Engineer: An arginine on a helix, with a phenylalanine and a tyrosine nearby, marks this site on a ricin B lectin domain-containing protein from Streptomyces. The binder is an antibody Fv.

The target sequence is: MLIRFATTGGSYVDVTGSGEHSDKNRWNCHGCGDASRSPEQSYLFRIRPDANDHAAACRAIPLT

The starting design is: VH: QVELVQSGAEVKKPGESLKISCKGSGYTSTDYYIGWVRQAPGKGLEWMGEILPRSGRTEYSPSFQGQVTISADKSISTAYLQWSSLKASDTAMYYCARVGFSSTDFDYWGQGTLVTVSS VL: DIALTQPASVSGSPGQSITISCTGTSSDIGALDYVSWYQQHPGKAPKLMIYEVTKRPSGVSNRFSGSKSGNTASLTISGLQAEDEADYYCSSVSLLEKSIVFGGGTKLTVL

Co-folded model of the target and the binder:
Amino acid sequence: MLIRFATTGGSYVDVTGSGEHSDKNRWNCHGCGDASRSPEQSYLFRIRPDANDHAAACRAIPLT
Amino acid sequence: QVELVQSGAEVKKPGESLKISCKGSGYTSTDYYIGWVRQAPGKGLEWMGEILPRSGRTEYSPSFQGQVTISADKSISTAYLQWSSLKASDTAMYYCARVGFSSTDFDYWGQGTLVTVSS
Amino acid sequence: DIALTQPASVSGSPGQSITISCTGTSSDIGALDYVSWYQQHPGKAPKLMIYEVTKRPSGVSNRFSGSKSGNTASLTISGLQAEDEADYYCSSVSLLEKSIVFGGGTKLTVL
Repeated sequence: MLIRFATTGGSYVDVTGSGEHSDKNRWNCHGCGDASRSPEQSYLFRIRPDANDHAAACRAIPLT
Repeated sequence: QVELVQSGAEVKKPGESLKISCKGSGYTSTDYYIGWVRQAPGKGLEWMGEILPRSGRTEYSPSFQGQVTISADKSISTAYLQWSSLKASDTAMYYCARVGFSSTDFDYWGQGTLVTVSS
Repeated sequence: DIALTQPASVSGSPGQSITISCTGTSSDIGALDYVSWYQQHPGKAPKLMIYEVTKRPSGVSNRFSGSKSGNTASLTISGLQAEDEADYYCSSVSLLEKSIVFGGGTKLTVL
């Protein structure tokens, strides 16, 4: 795990992958189950801001 | 079937503003980065920047930062490229393209919009 | 800054193989496995031929193949046909500039 963002709904979005010099990074939201897509994996300059934007907007409450 | 349909050719004078469009269909348009690529007459391809319509997030090539604005209206599956004040050097073909399988692949391209700026 | 160098032109005869090179630096092509190749016929939009150095999208002929060695990526076209006459562009990424970059383009002539 590289980065964790807190969601508005009180859950989290995790950024995982090979780090700054790889395009093998992704994010997953534990609140709503959403994830990075198109591409599913990319460079952190895409993945990190996308994950942060999702976390700021996600209101889903985790059930598990 | 994925399609990107661009707005028609433009003939403008220096100093005029312009906004050209790229409408996507056949896929979930908010989920895919859309890039803009310039090709001056007789020249190669130049990446200008990109947008993710879901968030409105943009990135610009250093060469184009501050020179153009990339935007999107996700309610109509459309990305835009606009200039506030055109120059003769803006004469080029402009393509929109969808990022697909990898971070550098554009799997579908619009037909292009020819912009001619002349005094 | 990524400077992707392609030869300005290459030529070959029908039925032969040709190779188009795309040379960058150790910090872009050498370190990265995400080179793409595009074919562009006159007056047409570019078409993706190769992605991730070696992979072909559905519908692209297996006469087109890609490889990489050191700081140089290569597009090889076997069994040349007249329809292969076009401009070819490589592309990669600049992590520093958060940008996609293209090579200068190679004009392929089939004689």

Analyst: Every structure and binding effect here comes from computation, with nothing measured. Numbering runs sequentially along each chain and follows no antibody scheme.

Engineer: True or false: tryptophan in place of VH Tyr33, in CDR-H1, would cost the binder some binding.

Analyst: True, binding is predicted to be lost. Neither this mutant nor the starting design settles into a reliable position on the target, so contacts cannot say why. The starting design remains the running best.

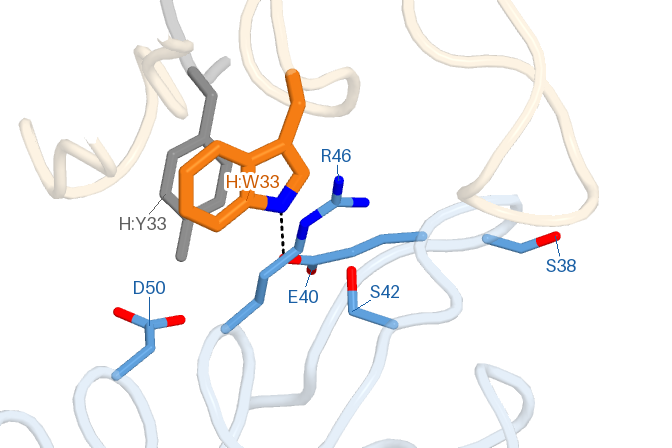
Tryptophan (orange) replaces VH Tyr33 (gray), with target Ser38, Arg46 and Asp50 in blue. The close-ups each come from a single predicted structure, whose polar contacts are dashed; a bond that most other predictions lack is treated as absent in the text.

Engineer: Could tyrosine in place of VL Leu32, in CDR-L1, give a tighter hold?

Analyst: No, the modelled hold is looser. The swap adds an aromatic ring and a hydroxyl, but the docking is too uncertain to say what they meet. Leucine stays.

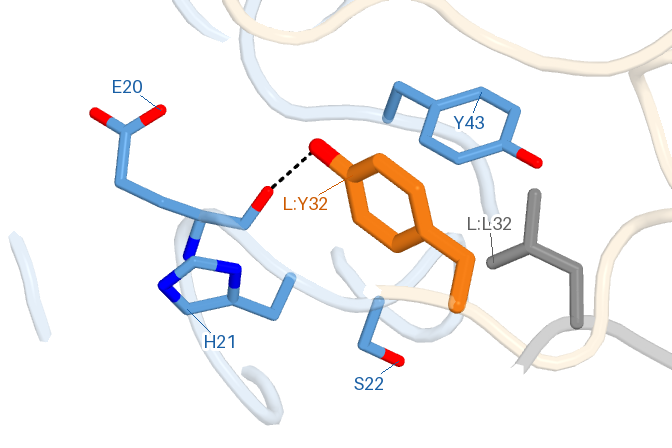
Tyrosine replaces VL Leu32, with target Glu20, His21 and Tyr43.

Engineer: Does valine in place of VH Thr104, in CDR-H3, bring stronger binding than the running best?

Analyst: No, predicted binding weakens. Valine trades a hydroxyl for a methyl, with no trustworthy complex to show why that matters. Threonine stays.

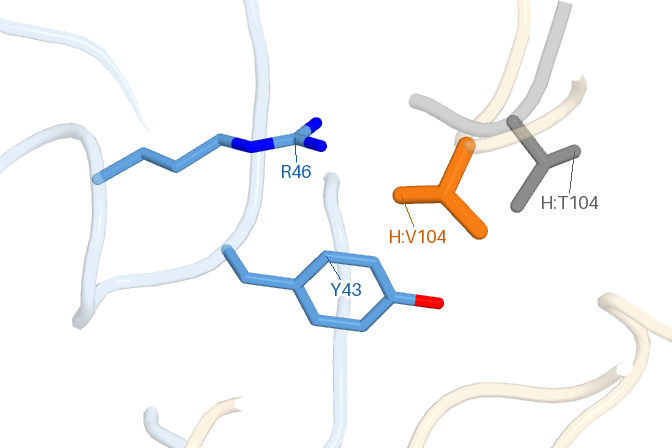
Valine replaces VH Thr104, with target Tyr43 and Arg46.

Engineer: What's the effect of threonine in place of VH Arg57 together with serine in place of VH Phe101?

Analyst: Positive, by prediction, and the complex now has a credible arrangement. VH Thr57, in CDR-H2, rests against target Pro49 and hydrogen bonds to target Asp53. VH Ser101, in CDR-H3, only grazes target Pro39. Smaller side chains may let the loops approach, but neither swap can be credited alone. Both enter the running best.

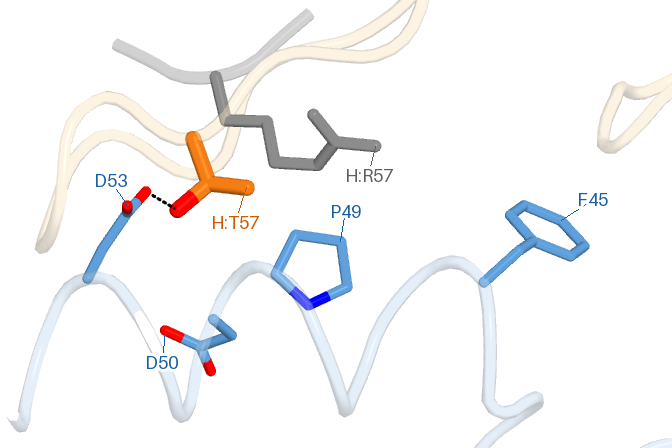
Threonine replaces VH Arg57, with target Pro49, Asp50 and Asp53.

Engineer: True or false: aspartate in place of VL Tyr34, in CDR-L1, would cost some binding.

Analyst: False; it gains predicted binding and is carried forward. The tyrosine lies against target Asp23 and Tyr43, hydrogen bonding to the former. Aspartate keeps touching Tyr43 and hydrogen bonds to it instead, while VH Ser55 gains contact with target Asp53. The new bond may outweigh the drawback of a negative charge near target Asp23.

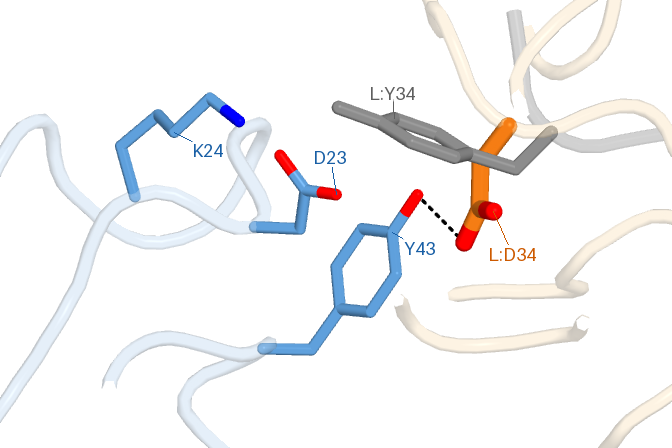
Aspartate replaces VL Tyr34, with target Asp23, Lys24 and Tyr43.

Engineer: Could aspartate in place of VH Tyr33 tighten the hold?

Analyst: No, the computed hold loosens. Tyrosine sits against target Pro39 and Arg46 and hydrogen bonds to the arginine's backbone, whereas aspartate scarcely reaches Arg46. Contacts also shift elsewhere, but a complementary charge seems a poor substitute for the ring's surface. Tyrosine stays.

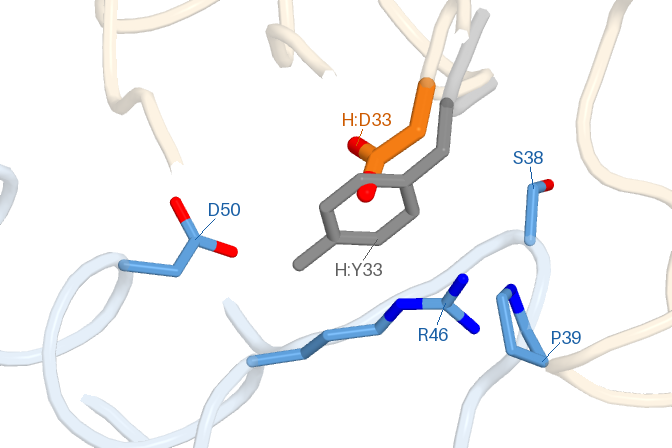
Aspartate replaces VH Tyr33, with target Pro39, Arg46 and Asp50.

Engineer: Does glutamate in place of VL Lys98, in CDR-L3, bring stronger binding?

Analyst: No; predicted binding roughly matches the running best, which keeps lysine. Either side chain leans on target Phe45, suggesting that this contact uses the carbon stalk and depends little on the charge at its tip.

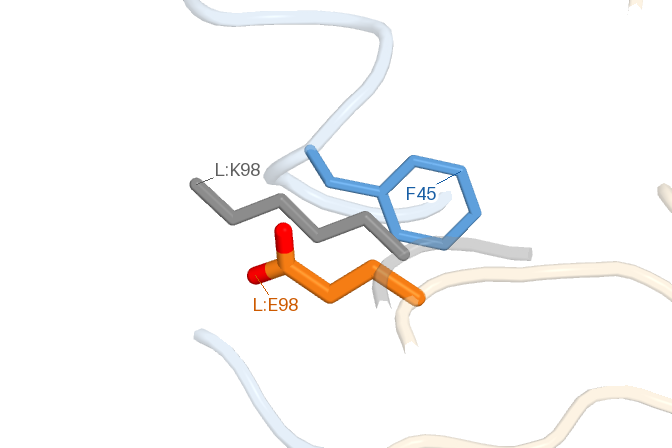
Glutamate replaces VL Lys98, with target Phe45.

Engineer: What's the effect of glutamine in place of VH Ser102, in CDR-H3?

Analyst: Neutral, as modelled. Serine skims target Pro39 and Arg46. Glutamine also reaches target Asp23 and Lys24, but just as faintly, so its length apparently adds no firm contact. Serine stays.

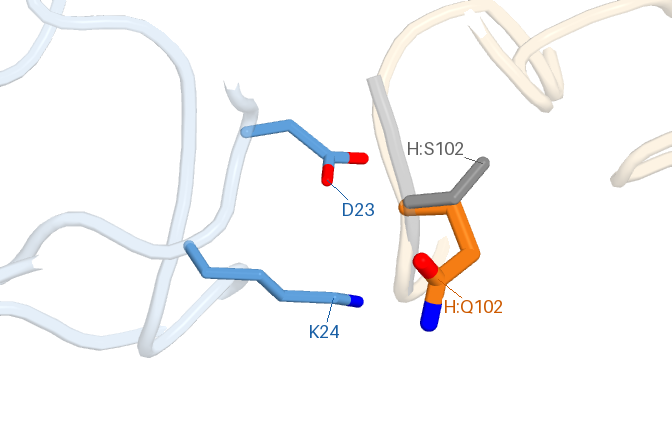
Glutamine replaces VH Ser102, with target Asp23 and Lys24.

Engineer: True or false: valine in place of VL Leu32 would cost some binding.

Analyst: False; binding is predicted to be retained. Leucine has no consistent partner here, while valine meets target Tyr43. Gains elsewhere come with losses, including the hydrogen bond from VH Tyr33 to the backbone of target Arg46, and they may cancel. The running best is unchanged.

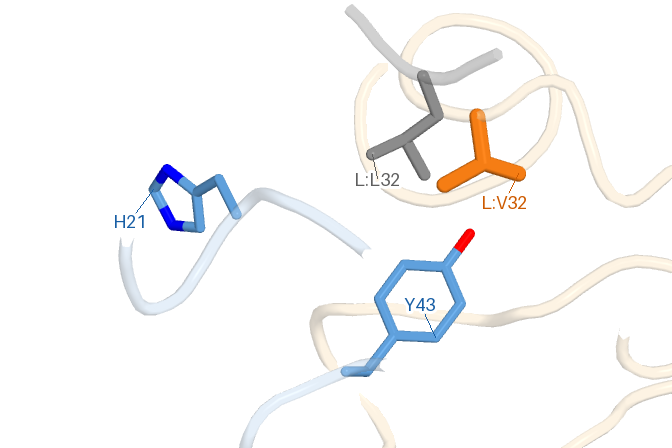
Valine replaces VL Leu32, with target His21 and Tyr43.

Engineer: Could valine in place of VH Leu52, in CDR-H2, plus glutamate in place of VL Asp34 give a tighter hold?

Analyst: No, a looser hold is expected. Leucine presses against target Asp50, which the shorter valine hardly reaches. Glutamate keeps both the hydrogen bond to target Tyr43 and the unfavorable closeness to target Asp23. Lost packing at VH position 52 is a plausible cause, but other contacts rearrange and neither swap is isolated. Both are dropped.

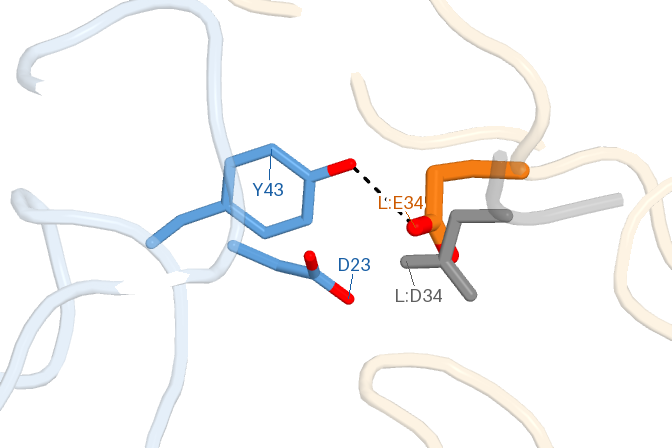
Glutamate replaces VL Asp34, with target Asp23 and Tyr43.

Engineer: Does alanine in place of VH Tyr33 bring stronger binding than the running best?

Analyst: No, computed binding weakens. Alanine keeps none of the ring's contacts with target Pro39 and Arg46. Among other shifts, VH Arg54 moves its salt bridge from target Asp50 to target Asp34, and VH Ser103 loses its backbone hydrogen bond to target Arg46. The ring may therefore help position its neighbors, and it stays.

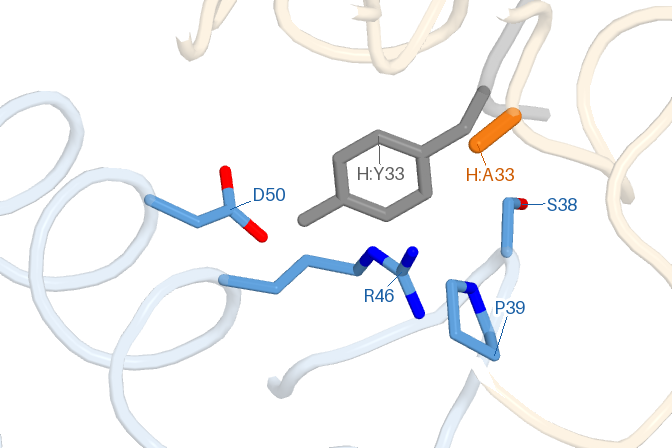
Alanine replaces VH Tyr33, with target Pro39, Arg46 and Asp50.

Engineer: What's the effect of isoleucine in place of VH Glu59, in CDR-H2?

Analyst: Positive, in the prediction. Glutamate contacts target Phe45, while isoleucine fits against both Phe45 and Arg46. A branched hydrocarbon probably suits that ring and the arginine's stalk better than a carboxylate does. Nearby, VH Arg54 meets target Arg37, and VH Ser55 and Thr57 engage target Asp50. This mutant becomes the running best.

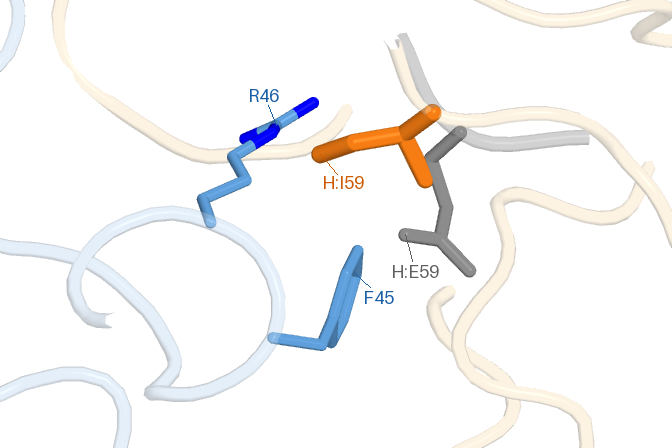
Isoleucine replaces VH Glu59, with target Phe45 and Arg46.

Engineer: True or false: lysine in place of VH Thr57 would cost some binding.

Analyst: True, modelled binding drops. Lysine still touches target Pro49 and turns the hydrogen bond with target Asp53 into a salt bridge. But it loses contact with target Asp50, and VH Ser55 loses its hydrogen bond there. A compact residue seems to seat this loop better than a long charged one, so threonine stays.

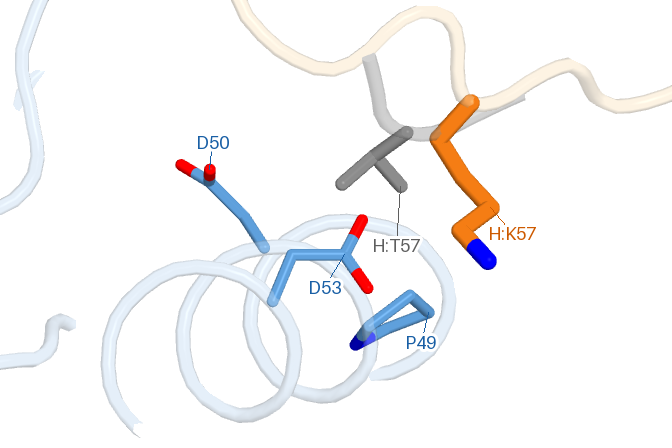
Lysine replaces VH Thr57, with target Pro49, Asp50 and Asp53.

Engineer: Could valine in place of VL Leu32 tighten the hold of the present running best?

Analyst: No, the predicted hold stays similar. Leucine now touches target Tyr43 itself, and valine does likewise. VH Tyr33 slips off target Pro39 and VH Leu52 off target Asp50, without evident cost. Leucine is kept.

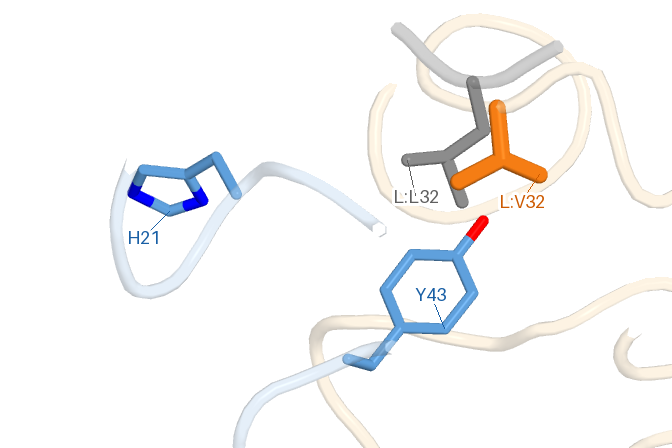
Valine replaces VL Leu32, with target His21 and Tyr43.

Engineer: Does phenylalanine in place of VH Tyr33 bring stronger binding?

Analyst: No; computed binding is about level with the running best. In this design tyrosine contacts target Pro39 and Arg46 without the earlier hydrogen bond, and phenylalanine keeps only Arg46. The ring against the arginine appears to matter more than the hydroxyl. Tyrosine stays.

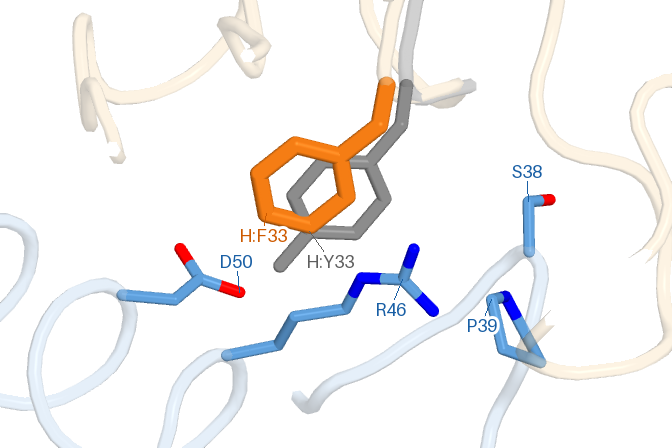
Phenylalanine replaces VH Tyr33, with target Pro39, Arg46 and Asp50.

Engineer: What's the effect of phenylalanine in place of VH Leu52?

Analyst: Negative, as predicted. Both side chains lie against target Asp50, but in the mutant VH Arg54 loses its salt bridge to that aspartate and its contact with target Arg37. The bulkier ring may displace its neighbor. Leucine stays.

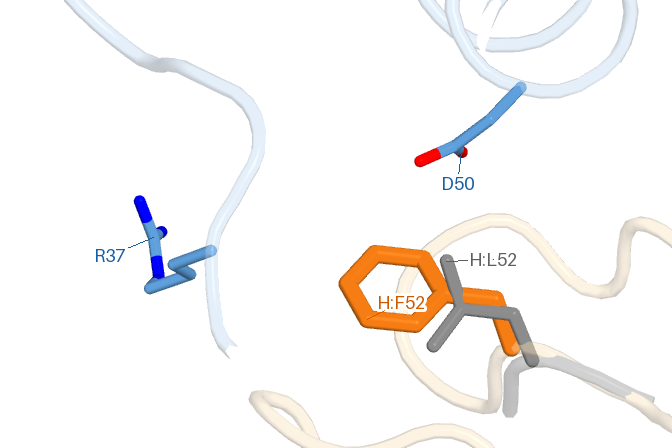
Phenylalanine replaces VH Leu52, with target Arg37 and Asp50.

Engineer: True or false: tryptophan in place of VH Tyr33 would cost the present running best some binding.

Analyst: False; it gains predicted binding and is kept. Tryptophan lies against target Arg46 and gives up target Pro39, so the contacts alone don't explain the gain. Its broader ring may cover the arginine better. The same swap hurts the starting design, which suggests that the benefit depends on the surrounding interface.

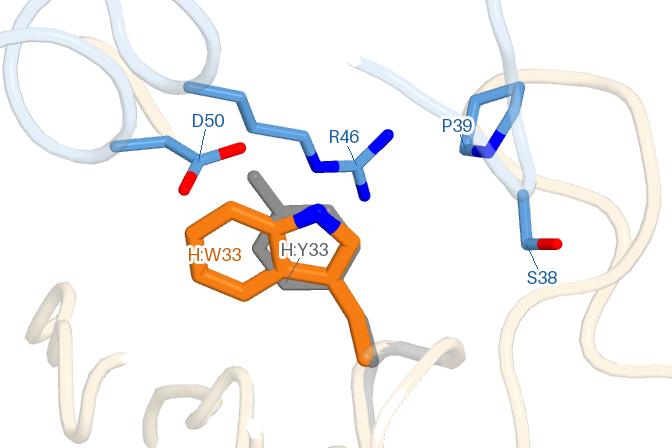
Tryptophan replaces VH Tyr33, with target Pro39, Arg46 and Asp50.

Engineer: Which design is best overall?

Analyst: That mutant, which carries VH Trp33, Thr57, Ile59 and Ser101 with VL Asp34. It is predicted to bind far better than the start, through a confidently modelled interface.

Its sequence is: VH: QVELVQSGAEVKKPGESLKISCKGSGYTSTDYWIGWVRQAPGKGLEWMGEILPRSGTTIYSPSFQGQVTISADKSISTAYLQWSSLKASDTAMYYCARVGSSSTDFDYWGQGTLVTVSS VL: DIALTQPASVSGSPGQSITISCTGTSSDIGALDDVSWYQQHPGKAPKLMIYEVTKRPSGVSNRFSGSKSGNTASLTISGLQAEDEADYYCSSVSLLEKSIVFGGGTKLTVL

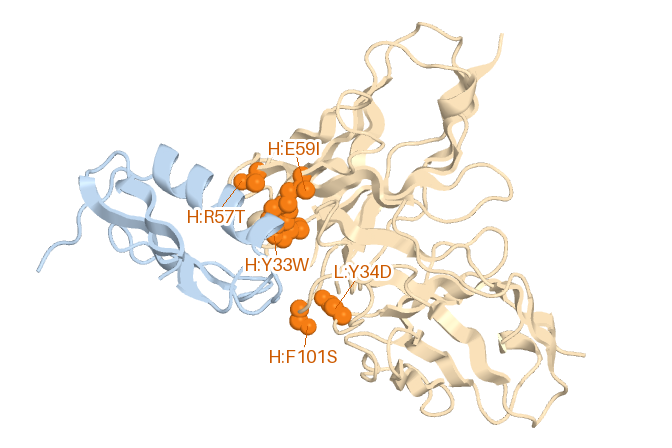
The whole final complex shows the target in pale blue, the binder in pale orange and the changed side chains as orange spheres.

Engineer: What does this target want from a binder?

Analyst: The predictions favor surrounding target Arg46 with an aromatic ring at VH position 33, preferably tryptophan in this setting, a salt bridge from VH Glu50 and a backbone hydrogen bond involving VH Ser103. They also favor hydrophobic VH Ile59, which spans that arginine and target Phe45.

Further along the helix, they favor compact, polar VH Thr57 against target Pro49 and Asp53, and medium-sized VH Leu52, which appears to leave VH Arg54 free to pair with target Asp50. VL Val93 and Leu95 cover target Tyr43. Aspartate is preferred to tyrosine at VL position 34, though the reason is uncertain, since its hydrogen bond to target Tyr43 is absent from the final model.

VL positions 32 and 98 and VH position 102 tolerate some change without predicted gain. The swaps to avoid, on these predictions, are small residues at VH position 33, a bulky ring at VH position 52 and lysine at VH position 57, even though it offers a salt bridge.